# Fitting a helical minibinder to a bacterial flavoprotein

This site on a bacterial flavoprotein domain-containing protein posed a problem of mixed chemistry. A stretch rich in leucine and threonine, with accessible backbone groups, lay beside a helix bearing both positive and negative charges, and a 76-residue binder had to cover both. All structures and binding outcomes here were predicted, with no measured affinities behind them.

Target sequence: MSGRILFGICGGIAAYKCCELVRMMVKDGFDVHCVLTSAGAKFVTPLTLQTLSGNVVHTDMFDLMRGKKVNHISLARDSDIILIAPATADIIARTACGICDDLLSTVICATKSPVLFAPSMNNNMWENRITQSNVTRLREFGYNFIEPESGELACGDSGSGRLPDLEKILHAVKEILR

Starting binder: MNAKETWEAESRALDDTIRELEANPGEDEYAVGSRVMDKYRPEFRRLAGSGASEDELDNLHKVLTIISVDEAKRRQ

Predicted starting complex, target first:
């Protein structure tokens, strides 16, 4: 399987699992380009994602280390799919409202390619009626979602909100690219 | 960074992790994986170049440990 994936990595402890997904996709022959949000950067670094993907990692619209603006139009246009994992309530809400104030949200706004969200968040945030309204609206607009996994939380509660199985995400990417 | 050299180093570290897990079936898997990644840390520092901070190398070490253990378990 081949193709270019733009992989938006948002915040959350699931960001570690998403690094494994980067490696899995590269092994399958995909050209993986990562966009790391400010929240994601609290969990994984550009060095780690660059190591796993073999490509420069994009962090914001202005790359202070290189002193140049990142071309979000090229990132959006050149990719066959935009994958967002972990997809937080924040990026889902931003997309639903058409907010394009950082690199990832701007790429999502600008792309004509399929967009796939793999949500990962606290179960109360996932079950929140506003989050669900945003998800429903985005589905109606043609955005793709993988249902988050259910499981027991550290506080003893159970519910939905865990990142879907990595093989399930990879399968969904391949199905969209067919 | 050289993607080919990086992939080769990652592949060697994975293979070593599999061998060490098989050789030490009663030991904590993440302790085994982290020990393997300690061996590879100088090579990853070299591949990352002079601009890499120790925090960045620590994050890489942690992530590669997790990935190597998880991949080794899938191969079994």
């Amino acid at each position: 399987m081949s193709g270019r994936i733009l992989f938006g990595i948002c915040g959350g402890i699931a960001a570690y699992k998403c690094c494994e997904l980067v490696r899995m996709m590269v092994k399958d022959g995909f050209d993986v380009h990562c966009v790391l949000t400010s929240a994601g950067a609290k969990f994984v670094t550009p060095l780690t994602l660059q190591t796993l993907s073999g490509n420069v990692v994009h962090t914001d619209m202005f790359d202070l280390m290189r002193g140049k603006k990142v071309n979000h139009i090229s990132l959006a246009r050149d990719s066959d799919i935009i994958l967002i994992a972990p997809a937080t309530a924040d990026i889902i809400a931003r997309t639903a409202c058409g907010i394009c104030d950082d690199l990832l949200s701007t790429v999502i706004c600008a792309t004509k390619s399929p967009v796939l969200f793999a949500p990962s968040m606290n179960n109360n945030m996932w079950e929140n009626r506003i989050t669900q309204s945003n998800v429903t609206r985005l589905r109606e607009f043609g955005y793709n979602f993988i249902e988050p996994e259910s499981g027991e939380l550290a506080c003893g509660d159970s519910g939905s909100g865990r990142l879907p199985d990595l093989e399930k995400i990879l399968h969904a990417v391949k199905e969209i690219l067919r | 960074m050289n993607a080919k050299e990086t992939w080769e180093a990652e592949s060697r570290a994975l293979d070593d992790t599999i061998r060490e897990l098989e050789a030490n079936p009663g030991e904590d898997e993440y302790a085994v994986g982290s020990r393997v990644m300690d061996k590879y840390r100088p090579e990853f520092r070299r591949l990352a170049g002079s601009g890499a901070s120790e925090d960045e190398l620590d994050n890489l070490h942690k992530v590669l440990t997790i990935i190597s253990v998880d991949e080794a378990k899938r191969r079994q």

Initially, binder helix 3 laid Glu56, Asn59, Leu60 and Val63 around target Thr45, Leu47 and Thr48, while its Arg74 paired with target Glu20. From helix 1, Trp7 met target Val26 and Glu10 paired with target Arg23. Each design was compared with its parent, the best sequence up to that point.

## 1. Ala52Lys

Ala52Lys scored far below the parent. This loop alanine had grazed target Leu47, and with lysine the binder could not be placed reliably. A long, charged side chain may have been hard to accommodate beside that leucine. Alanine stayed.

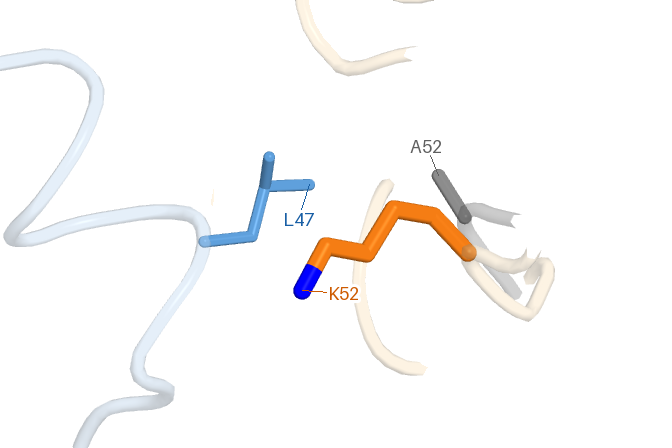
Ala52Lys overlaid on the parent's pose near target Leu47, with the old side chain gray, the new one orange and target residues blue. Only one of the repeated predictions is pictured each time, with dashes for its possible hydrogen bonds; a bond that most other predictions lack is treated as absent in the text.

## 2. Leu60Asp + Arg74Glu

The predicted effect of Leu60Asp + Arg74Glu was strongly negative, and no dependable complex emerged. Leu60 had rested against target Thr48 and Thr51, while Arg74 formed a salt bridge with target Glu20. Burying a carboxylate or bringing like charges together could each explain the loss. Neither substitution was kept.

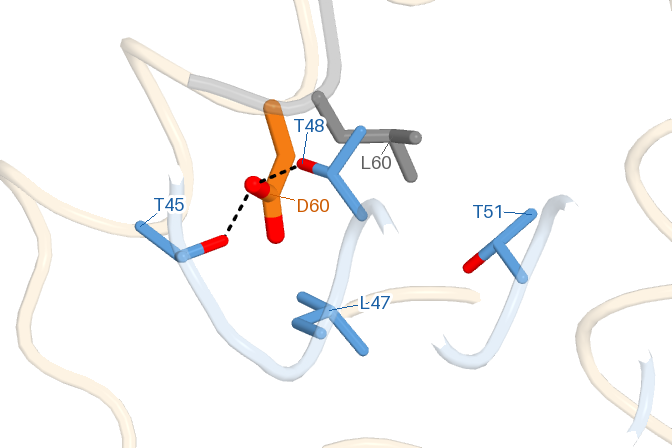
Leu60Asp among target Thr45, Leu47, Thr48 and Thr51.

## 3. Ala3Ser + Ser68Leu

With Ala3Ser + Ser68Leu, the design was expected to be a stronger binder and became the parent. Residue 3 on helix 1 brushed target Gly54 before and after, and Leu68 on helix 3 gained a marginal contact with target Arg23. Binder Lys62 and Ile66 drew back from target Tyr16. These contacts did not explain the gain.

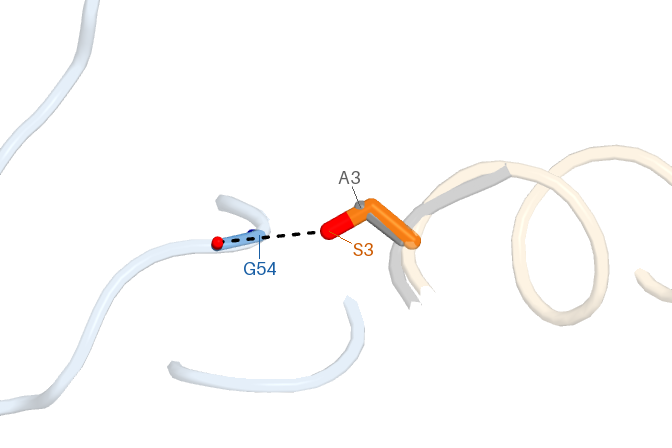
Ala3Ser beside target Gly54.

## 4. Ser3Ala

The reversion Ser3Ala scored below the parent, so serine stayed. Because Leu68 was unchanged, this isolated a contribution from Ser3. Both residues only skimmed target Gly54, leaving the hydroxyl's advantage unexplained.

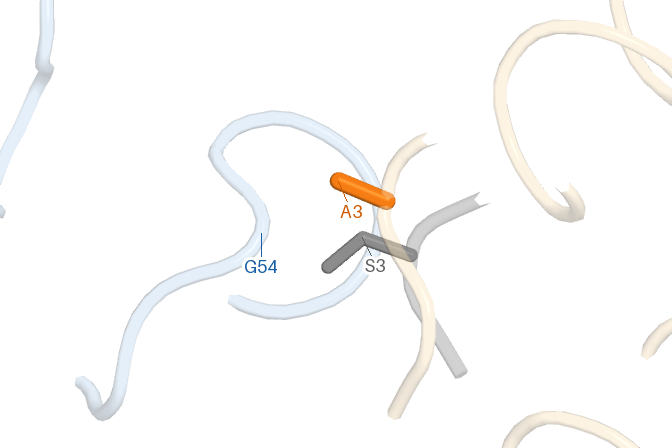
Ser3Ala next to target Gly54.

## 5. Leu14Phe + Leu57Arg + Lys62Arg

Leu14Phe + Leu57Arg + Lys62Arg had a positive predicted effect, and all three were carried forward. Residue 14 remained at the fringe of target Arg23, residue 57 loosened its contact with target Leu47, and residue 62 lost its faint contact with target Tyr16. Elsewhere, binder Leu60 settled against target Leu47, Trp7 against target Ser53 and Met1 against target Gln50. The binder may have seated itself better, but no single substitution could be credited.

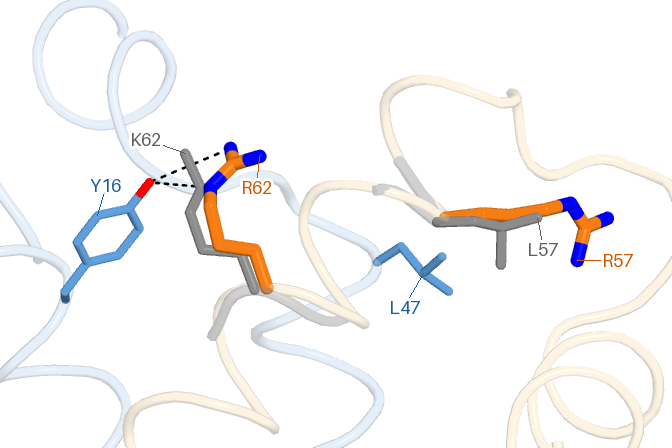
Leu57Arg and Lys62Arg with target Tyr16 and Leu47.

## 6. Glu56Gly + Arg62Tyr

Glu56Gly + Arg62Tyr fell far below the parent and was dropped, its binding mode uncertain. Glu56 had lain across target Thr45 and Leu47, whereas Arg62 had no consistent partner. Glycine was the likelier cause, since it removes the side chain and tends to destabilize helices, though it was not tested alone.

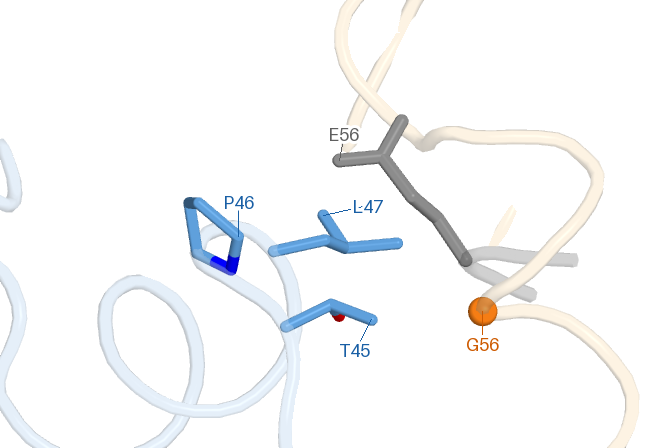
Glu56Gly overlaid on the parent's pose near target Thr45, Pro46 and Leu47.

## 7. Ser3Glu + Trp7Ala

Ser3Glu + Trp7Ala was expected to give a weaker binder, and the parent stood. Glu3 made closer contact with target Gly54, but Ala7 no longer reached the target. Trp7 had covered target Val26, Ser53 and Gly54 and hydrogen-bonded to the Leu52 backbone, so losing the indole probably outweighed any gain.

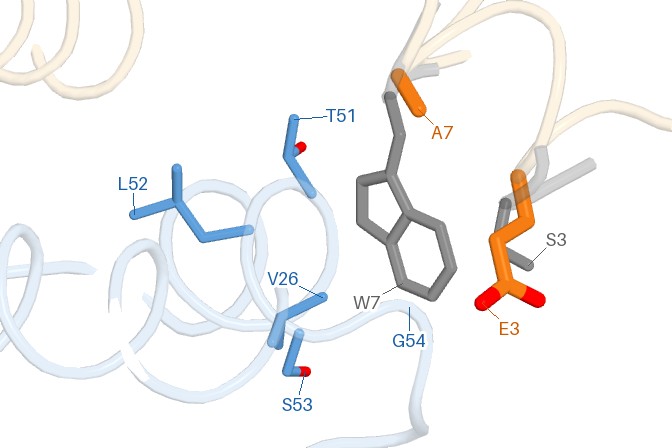
Trp7Ala and Ser3Glu with target Val26 and Thr51 through Gly54.

## 8. Glu56Lys + Arg74His + Arg75Phe

For Glu56Lys + Arg74His + Arg75Phe, the predicted effect was strongly negative, and none was retained. No reliable pose was found. Phe75 removed a positive charge near target Lys27, but any relief was presumably overwhelmed by disturbing Arg74's bridge to target Glu20, Glu56's fit against target Thr45 and Leu47, or both.

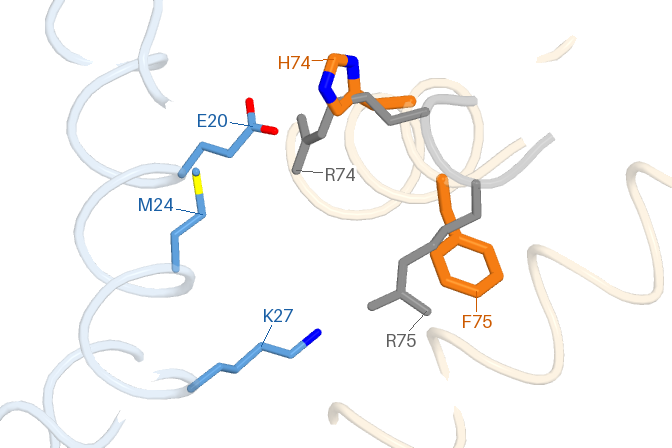
Arg74His and Arg75Phe overlaid on the parent's pose near target Glu20, Met24 and Lys27.

## 9. Arg74Lys

Arg74Lys scored far below the parent, so arginine remained. Lysine still formed the salt bridge with target Glu20, yet binder Met1, Asn59 and Leu68 lost packing against target Thr51, Val44 and Arg23, respectively. Charge alone was evidently insufficient. Arginine's longer reach and flat guanidinium group may have held helix 3 in a better position.

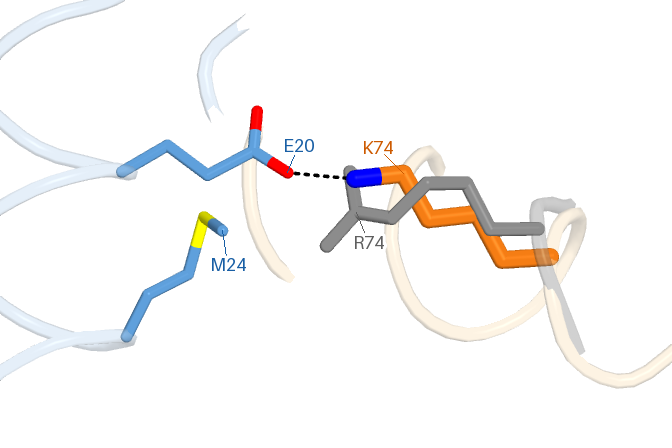
Arg74Lys beside target Glu20 and Met24.

## 10. Trp7Asn

The predicted effect of Trp7Asn was negative, and tryptophan was kept. Asparagine made no lasting target contact, giving up both the packing around target Val26 and the hydrogen bond to the Leu52 backbone. Its amide can donate such a bond but was probably too short to reach.

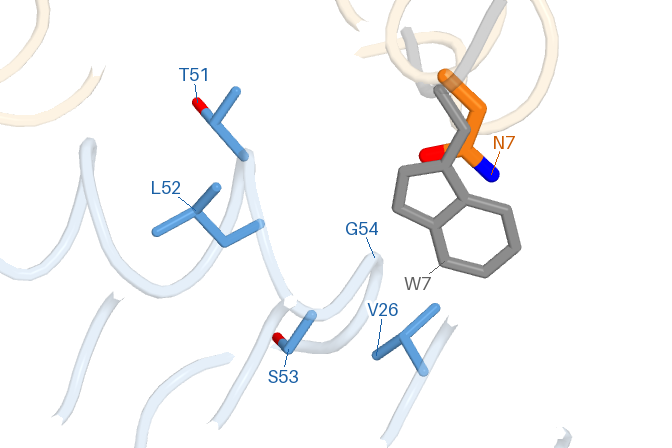
Trp7Asn facing target Val26 and Thr51 through Gly54.

## 11. Ser11Asp

Ser11Asp scored above the parent and replaced it. This helix 1 serine had no regular partner, whereas aspartate formed salt bridges with target Arg23 and Lys27. Target Lys27 also lost its bridge to binder Glu71 and its unfavorable proximity to binder Arg75. A carboxylate well placed for this basic patch was the likely source of the gain.

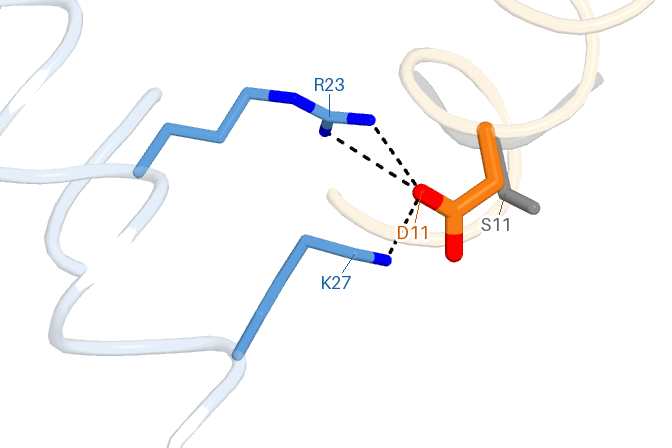
Ser11Asp with target Arg23 and Lys27.

## 12. Arg62Trp

Arg62Trp scored about level with the parent and was not adopted. Unlike arginine, the indole lay against target Tyr16, and binder Arg74 gained contact with target Met24. The extra packing brought no clear predicted benefit, suggesting that covering Tyr16 was worth little.

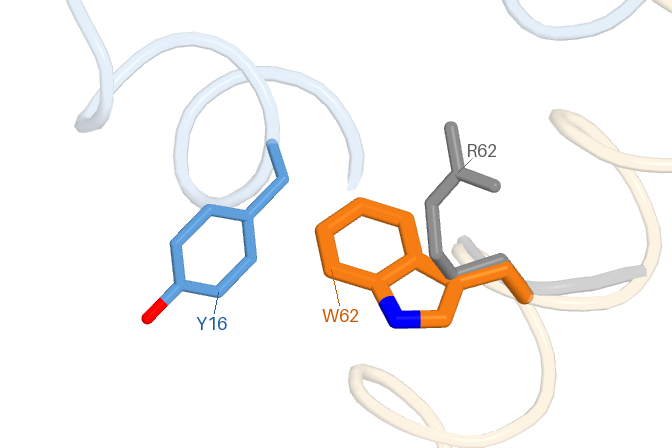
Arg62Trp beside target Tyr16.

## 13. Leu64Met

The Leu64Met design was expected to be a much weaker binder and was set aside. Either side chain on helix 3 only grazed target Leu52, but with methionine, binder Trp7 lost its hydrogen bond to that residue's backbone and its contacts with target Ser53 and Gly54. Leu64 may therefore have acted indirectly, helping to position the tryptophan.

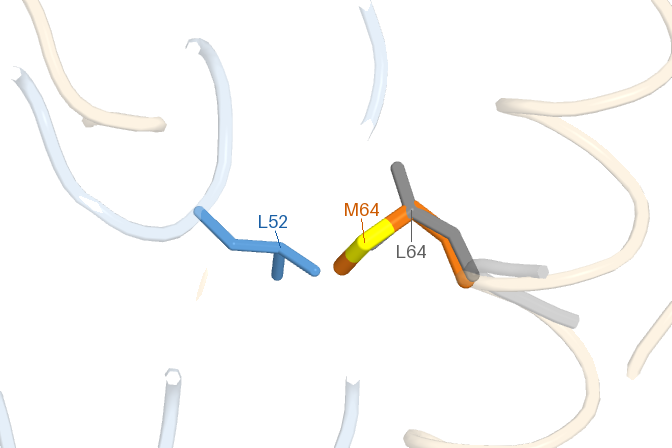
Leu64Met near target Leu52.

## 14. Trp7Arg + Ile67Leu

Trp7Arg + Ile67Leu had a large negative predicted effect, leaving the parent in place. Leu67 kept the contacts with target Glu20 and Leu52 and added Tyr16, Cys19 and Arg23. However, Arg7 scarcely reached target Val26, binder Thr6 left target Thr51, and binder Asp11 lost its salt bridges. Helix 1 seemed to have loosened, and either substitution could have contributed.

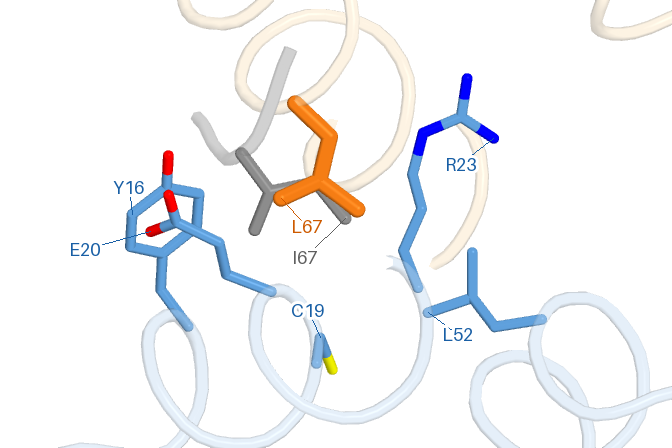
Ile67Leu among target Tyr16, Cys19, Glu20, Arg23 and Leu52.

## 15. Glu10Asp + Phe14Gln

Glu10Asp + Phe14Gln scored far below the parent and was not kept. Asp10 retained the bridge to target Arg23 and added one to Lys27, while Gln14 hydrogen-bonded to Arg23. Meanwhile, binder Trp7 lost its hold on the target's Leu52 backbone and Ser53, and binder Thr6 left target Thr51. The new polar contacts may have drawn helix 1 out of place, though the substitutions were not separated.

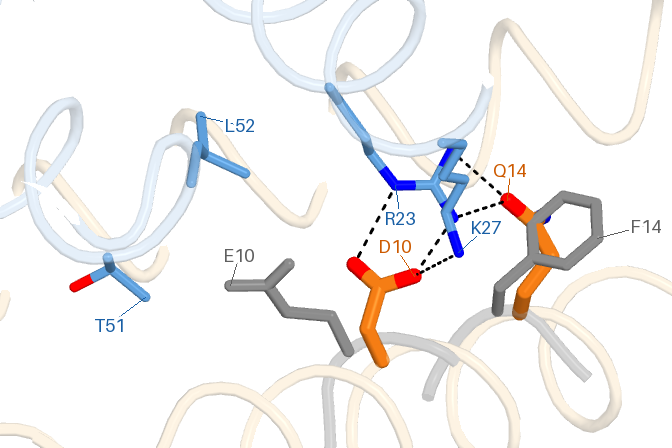
Glu10Asp and Phe14Gln with target Arg23, Lys27, Thr51 and Leu52.

## What this target wants from a binder

Design 11 was the best overall, scoring far above the start with a confidently predicted interface. It carried Ala3Ser + Ser11Asp + Leu14Phe + Leu57Arg + Lys62Arg + Ser68Leu.

Final binder: MNSKETWEAEDRAFDDTIRELEANPGEDEYAVGSRVMDKYRPEFRRLAGSGASEDERDNLHRVLTIILVDEAKRRQ

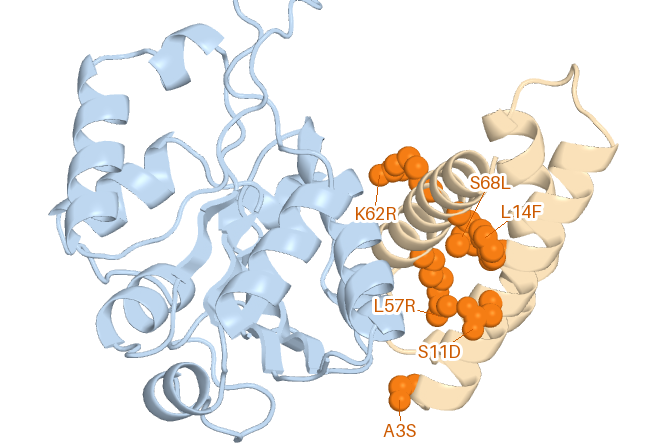
The final complex, with the target pale blue, the binder pale orange and side chains that differ from the start as orange spheres.

On helix 1, the predictions favored serine at position 3, tryptophan at 7 to cover target Val26 and bond to the Leu52 backbone, and the acidic Glu10 and Asp11 facing the target's Arg23 and Lys27 patch. On helix 3, they favored leucine at 64 and arginine at 74, which in the final model paired with target Glu20 and Glu167. Binder Glu56, Asn59, Leu60 and Val63 supplied packing and hydrogen bonds around target Thr45 to Thr51, although none was varied alone.

The predictions argued against replacing Trp7, putting lysine at 52 or 74, or putting methionine at 64. Less directly, they disfavored aspartate at 60 and glycine or lysine at 56. Extra contacts did not by themselves improve predicted binding, and every design that broke Trp7's hydrogen bond to the target backbone scored below its parent.